Researcher: One leucine on a helix of this target, a bacterial chorismate mutase, sits ringed by side chains from both main helices of an 82-residue minibinder.

The target sequence is MDNIDDVRHRIDSIDDELLRLFNERARLAVQIGELKKALGLPIHIPSREEQILMRVQRDNPGPLSPEAIARLYQQLIEESRNLEDVEDPAKSDGSGAAP

The starting binder is SQEARELKAELKQLYRARRVQKRKMRAIERSGSGSAAARRKYRKARSLLKVARNFIRDTRAQYREVRREDRAAARGGGRNNQ

Modelled complex:
Amino acid sequence: MDNIDDVRHRIDSIDDELLRLFNERARLAVQIGELKKALGLPIHIPSREEQILMRVQRDNPGPLSPEAIARLYQQLIEESRNLEDVEDPAKSDGSGAAP
Amino acid sequence: SQEARELKAELKQLYRARRVQKRKMRAIERSGSGSAAARRKYRKARSLLKVARNFIRDTRAQYREVRREDRAAARGGGRNNQ
């Protein structure tokens, strides 16, 4: 069962899941940031971001290198930070996106 | 370790945030107001107090885990050759 169509279908399915999971992660990060903001706490806490990066590198089974995983997660963290730093883009979008 | 120190500093900020919410609740109680606005502010402060407590619990658990790892590394430092 190793034809190229099966592999491509599996990759497409994985990409669909990745898109969903990336955006779900971003929504949760924004929610945590809003709770911290309401408490008067800094939204960006370097020790937590460093722990995420250390954990994903440590627990990385491969074949992606730990350095590749670190770069990917650094970008995820930065994009979530950008959502928090840019005033609610969803506020300017009257569509009422989620839940 | 530096991780342990930063988690400890985060805990201090969380304890401060918890205190702020407790003070808001006390101020509303002292005002004696039963208005809908006062009740909403009280419920919000109570909810945020619960959130702060949850953050404290999770951060303390992370701190304990990091301290456990630091202690294991110190005991096994000669064994963890690369």

Modeller: That is the target's Leu39, in a greasy patch with Ile32, Leu35 and Ala38. The site continues through a loop carrying Leu41, Pro42 and Ile45 to a more polar helix bearing Ser47, Glu50, Gln51, Met54 and Arg58. All structures and binding changes here are computed predictions, not observations.

Researcher: The binder's Ser33 lies in a loop, with no steady target contact. Is Ser33Asp an upgrade?

Modeller: No, it's a predicted sideways move, so the starting design remains the current lead. Aspartate finds no partner either. Elsewhere, binder Glu65 gains a salt bridge to Arg58 and binder Gln21 leaves Leu39.

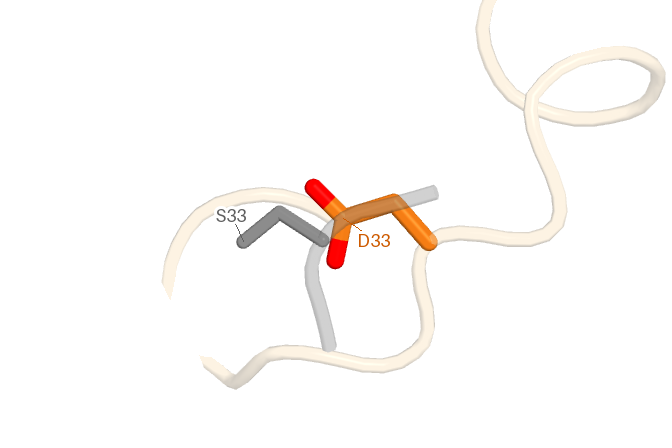
Ser33Asp has no target residue near enough to draw; close-ups show old side chains gray, new ones orange and target residues blue. These views use one predicted model apiece and draw its polar contacts as dashes; some don't hold up in repeat predictions, and the text doesn't count them.

Researcher: Binder Ala52, on the second helix, rests against Leu39. After Ala52Gly, is binding more or less avid?

Modeller: Far less avid, the prediction says, and no reliable pose emerges. Glycine probably both removes a packing methyl group and loosens the helix.

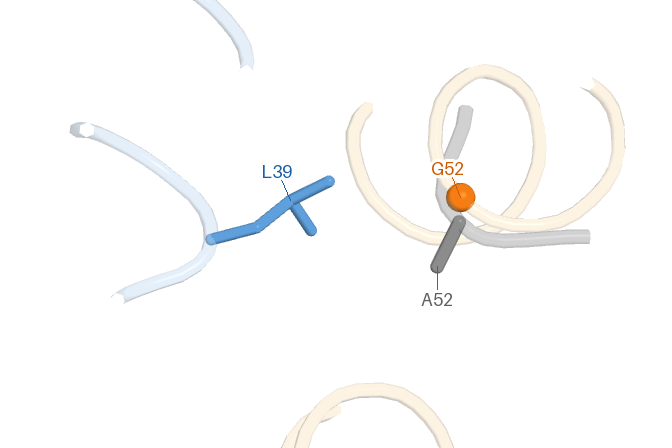
Ala52Gly beside target Leu39.

Researcher: Is Ala52Met, at that same contact, bad news for binding?

Modeller: Yes, predicted binding suffers badly, again without a trustworthy pose. With glycine also disfavored, I infer a snug space that fits a methyl group and little more.

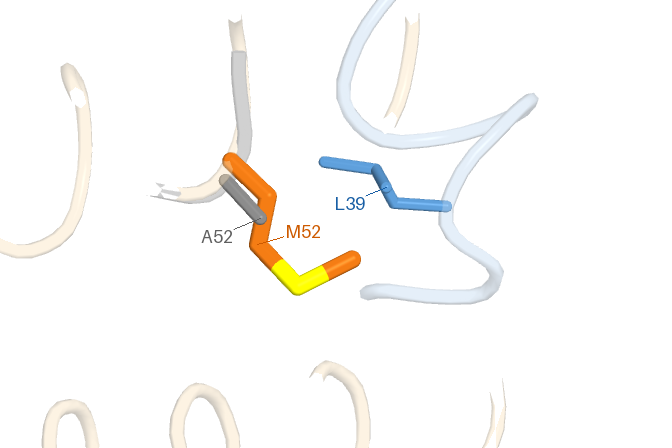
Ala52Met with target Leu39.

Researcher: Binder Glu6 lies against Ser47, near the like charge of Glu50. Gln62 grazes Arg48 and Gln51, and Glu69 forms a salt bridge with Arg58. Does Glu6Asp + Gln62Phe + Glu69Met improve on the current lead?

Modeller: Yes, it's a predicted upgrade and becomes the current lead. Phe62 packs against Gln51 and Met54, Asp6 only brushes Ser47, and Met69 only brushes Arg58, which now pairs with binder Glu65. Burying the ring may help, as may shortening the acid near Glu50, but no swap can be credited alone.

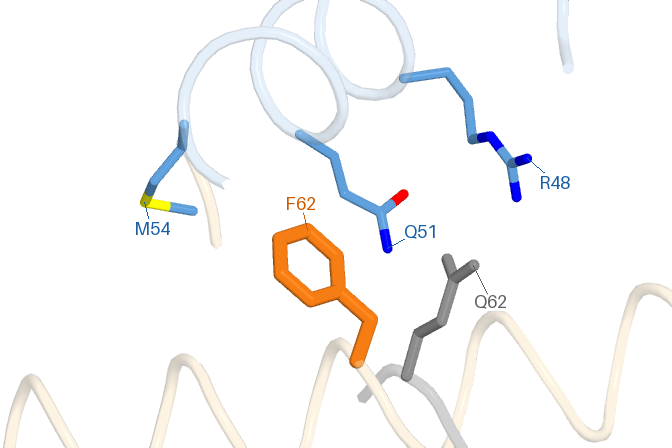
Gln62Phe among target Arg48, Gln51 and Met54.

Researcher: With binder Glu65 holding that salt bridge, does Glu65Trp make binding more or less avid?

Modeller: Less avid, as modelled. Tryptophan settles on Met54 and Phe62 gains contact with Ser47, but this packing apparently cannot repay the lost charge pair.

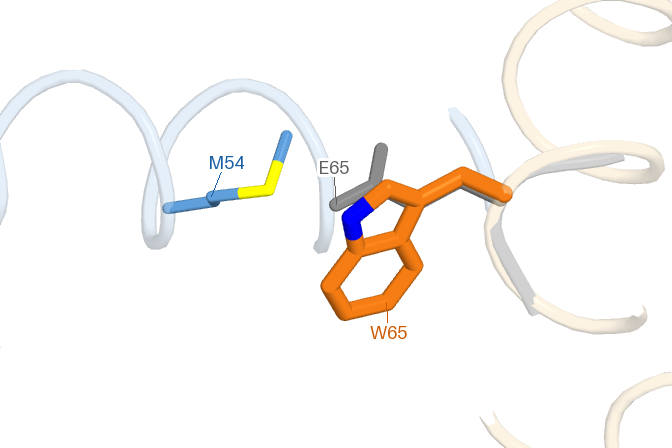
Glu65Trp near target Met54.

Researcher: On the binder's first helix, Asp6 brushes Ser47 and Gln21 leans on Leu39. Does Asp6Asn + Gln21Phe spell trouble?

Modeller: Yes, predicted binding falls sharply, with no dependable pose. A rigid ring might crowd Leu39 where flexible glutamine fits, though the change at position 6 could contribute.

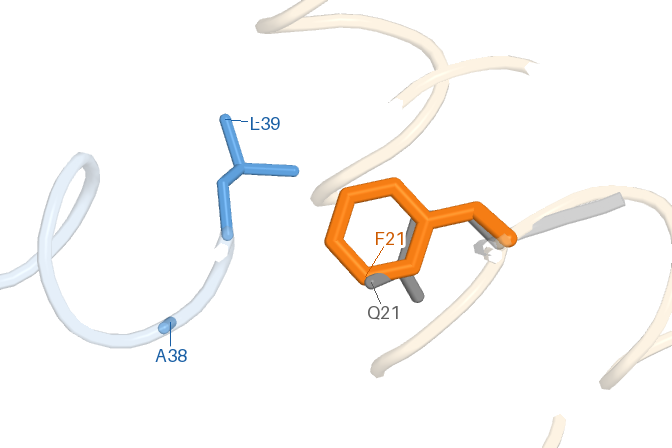
Gln21Phe beside target Ala38 and Leu39.

Researcher: Binder Gln13 sits against Pro42, while Val20 has no lasting contact. Is Gln13Trp + Val20Ile a step up?

Modeller: No, it's a steep predicted downgrade, and the placement is uncertain. Tryptophan may be too bulky beside the target's loop, but its effect isn't separated from the isoleucine's.

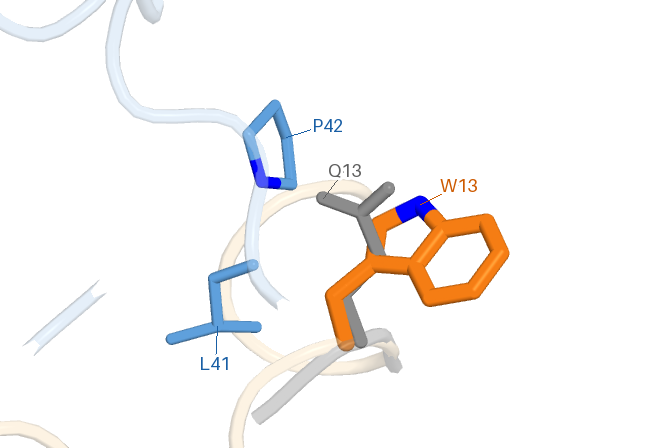
Gln13Trp near target Leu41 and Pro42.

Researcher: Binder Ala17 also touches Leu39. Does Ala17Phe tighten or loosen the hold?

Modeller: It loosens it greatly in the prediction, leaving no credible pose. Alanine probably lets the helix approach closely, and a ring would push it away, however well its greasiness suits leucine.

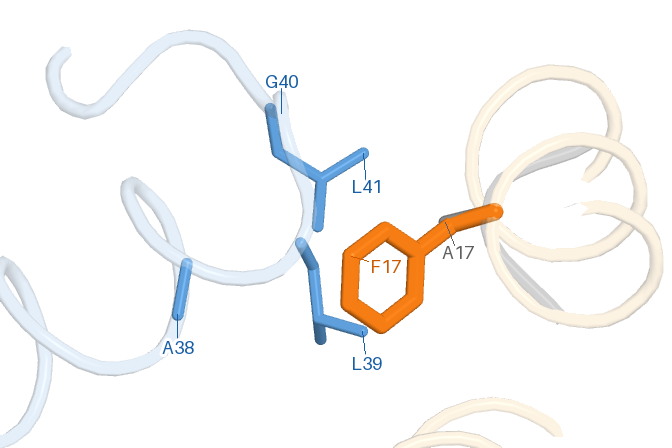
Ala17Phe against target Ala38, Leu39, Gly40 and Leu41.

Researcher: Binder Leu48 covers Ala38 and Leu39, Ala52 meets Leu39, and Phe62 lies on Gln51 and Met54. Is Leu48Asn + Ala52Leu + Phe62Glu bad news?

Modeller: Yes, computed binding suffers heavily, and no pose is convincing. Two hydrophobic contacts turn polar while a tight spot gains bulk, so any of the three could be responsible.

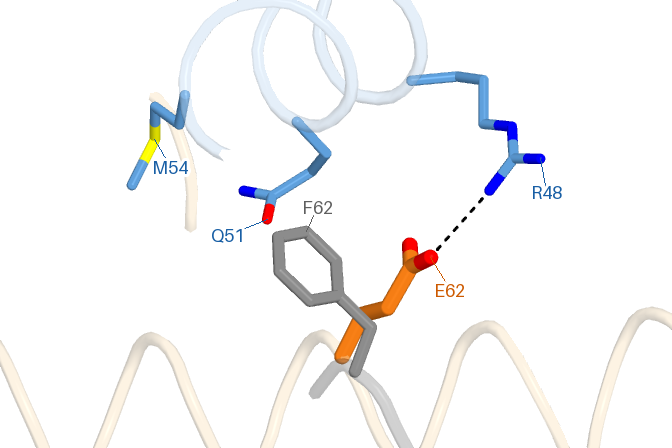
Phe62Glu with target Arg48, Gln51 and Met54.

Researcher: Is Leu48Phe alone, at that contact with Ala38 and Leu39, an upgrade?

Modeller: No, it's a predicted downgrade, without a reliable pose. The position stays hydrophobic, so leucine's size and shape likely matter too.

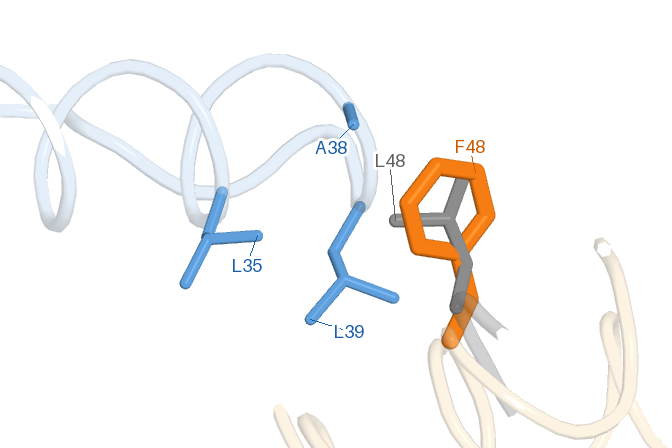
Leu48Phe near target Leu35, Ala38 and Leu39.

Researcher: Asp6Tyr + Leu48Ile changes the binder's light touch on Ser47 and that same leucine contact. More avid or less?

Modeller: Much less, by the prediction, and the arrangement is unresolved. Isoleucine branches nearer the backbone and may fit poorly, or tyrosine may crowd the other end of the site.

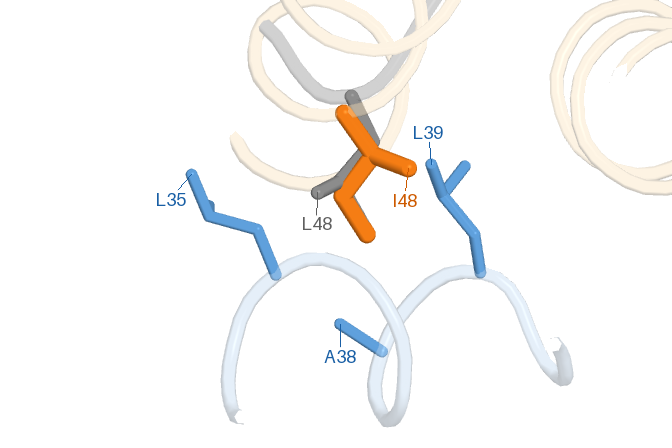
Leu48Ile beside target Leu35, Ala38 and Leu39.

Researcher: Binder Val51 packs against Leu35, a helical turn from Leu48 on Ala38 and Leu39. Does Leu48Val + Val51Trp hurt?

Modeller: Yes, binding is expected to suffer. Val48 keeps leucine's partners, and Trp51 spreads across Ile32, Leu35 and Leu39. But binder Gln21 and Phe55 lose Leu39, with Phe55 picking up Arg48, and Gln13 loses Pro42. The new packing seems to come at the expense of the existing fit.

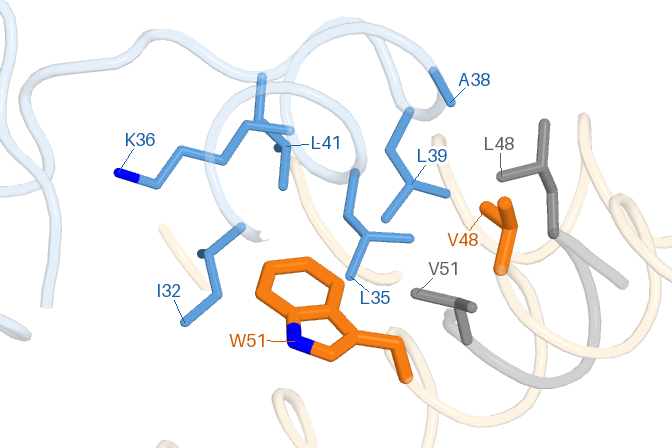
Leu48Val + Val51Trp facing target Ile32, Leu35, Ala38 and Leu39.

Researcher: Along the target's loop, binder Glu10 touches Ile45 and Leu14 touches Leu41. Does Glu10Asp + Leu14Phe beat the current lead?

Modeller: Yes, it's a predicted upgrade, and both swaps carry forward. Asp10 nestles against Ser47, hydrogen bonding to its side chain and backbone, while Phe14 spans Leu41 and Ile45. Binder Asp6 now meets Pro46 and Glu50, despite the like charge. A short acid suits the exposed backbone NH groups at a helix's start, and a ring suits the greasy loop, so both plausibly help.

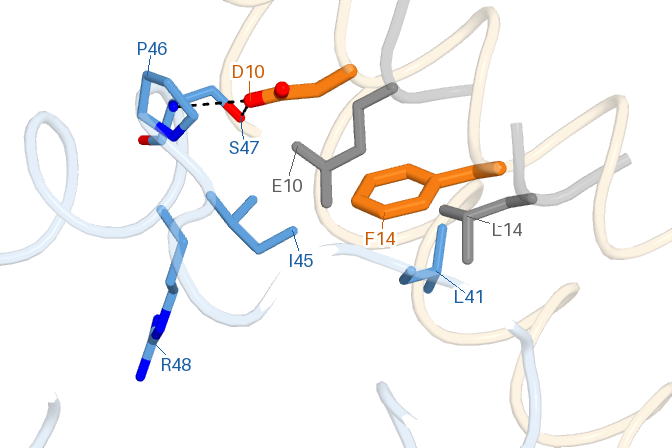
Glu10Asp + Leu14Phe with target Leu41, Ile45, Pro46 and Ser47.

Researcher: The binder now has Asp10 bonded to Ser47, Phe62 on Gln51 and Met54, and Glu65 paired with Arg58. How avid is the mutant Asp10Glu + Phe62Met + Glu65Gln?

Modeller: Far less avid, the model suggests. Glu10 touches Ser47 without the hydrogen bonds, Met62 keeps only Gln51, and Gln65 has no steady partner. Asp6 also leaves Glu50. These conservative-looking swaps give up precise reach, ring surface and charge together, so the blame can't be divided.

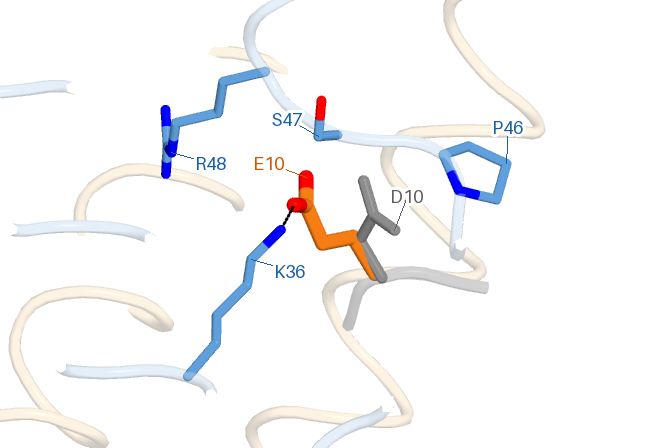
Asp10Glu near target Pro46, Ser47 and Arg48.

Researcher: Binder Glu3 just skims Glu50, and Gln13 still rests on Pro42. Is Glu3Asp + Gln13Phe bad news?

Modeller: Yes, predicted binding drops, and the binder docks differently. Asp3 forms a salt bridge with Arg58, and Phe13 lies against Leu35, Lys36, Leu39 and Leu41. Those contacts look attractive, but they belong to an arrangement that is apparently poorer overall.

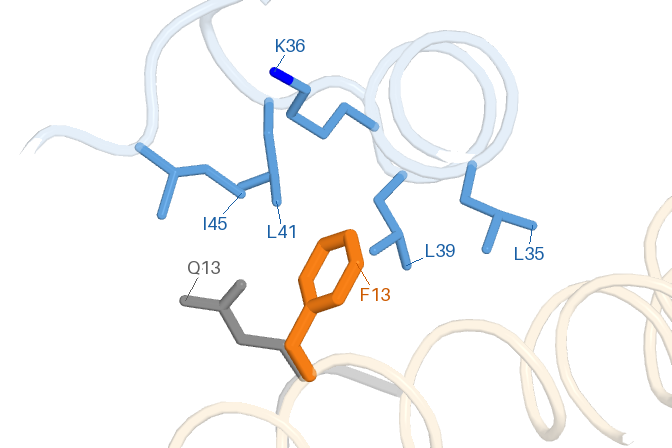
Gln13Phe among target Leu35, Lys36, Leu39 and Leu41.

Researcher: In the current lead, binder Leu7 presses on Ser47. Is Leu7Ala an upgrade?

Modeller: Yes, a large predicted upgrade, and it takes the lead. Alanine hardly reaches Ser47, while binder Glu3 now packs against Glu50. Those contacts don't explain so large a gain. Perhaps removing bulk beside a small polar residue lets the helix seat better.

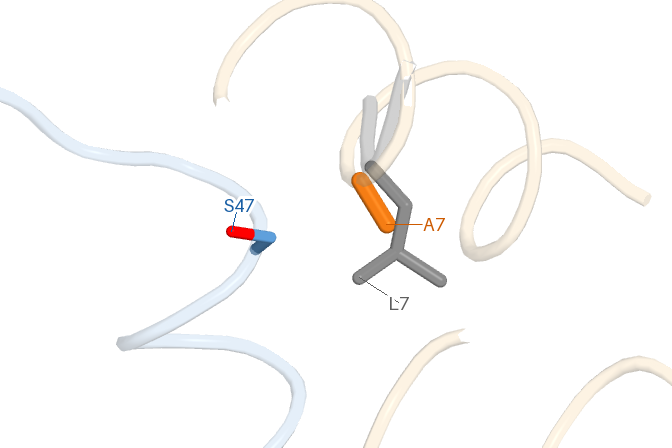
Leu7Ala beside target Ser47.

Researcher: Which design comes out best overall?

Modeller: That mutant, which carries Glu6Asp + Leu7Ala + Glu10Asp + Leu14Phe + Gln62Phe + Glu69Met. It is predicted to bind far better than the start, with a confidently modelled interface.

Its sequence is SQEARDAKADLKQFYRARRVQKRKMRAIERSGSGSAAARRKYRKARSLLKVARNFIRDTRAFYREVRRMDRAAARGGGRNNQ

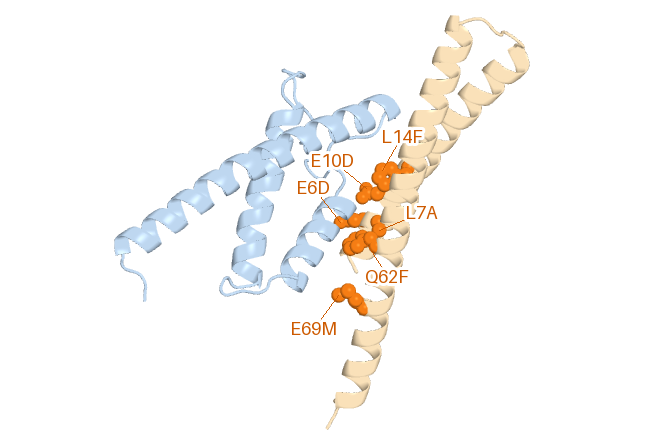
The final complex, with the target pale blue, the binder pale orange and the side chains that differ from the start as orange spheres.

Researcher: So what does this target want from a binder?

Modeller: The predictions favor a close hydrophobic fit around the target's Leu39, with small alanines at binder positions 17 and 52 and leucine at 48. Binder Val51, Phe55 and Gln21 complete that ring, and Gln13 rests on Pro42.

Beside target Ser47, they favor alanine at 7 and a short, hydrogen-bonding aspartate at 10. Phenylalanine fits at 14, over Leu41 and Ile45, and at 62, over Gln51 and Met54, though the gains at 10, 14 and 62 all come from combined swaps. An acid at 65 is favored opposite Arg58.

They disfavor extra bulk at 17 or 52, glycine at 52, replacing Leu48, and trading the Glu65 salt bridge for packing. Mutants with large rings at 13, 21 or 51 also fare worse, each alongside another swap. Added contacts seem to help only where the surrounding fit survives.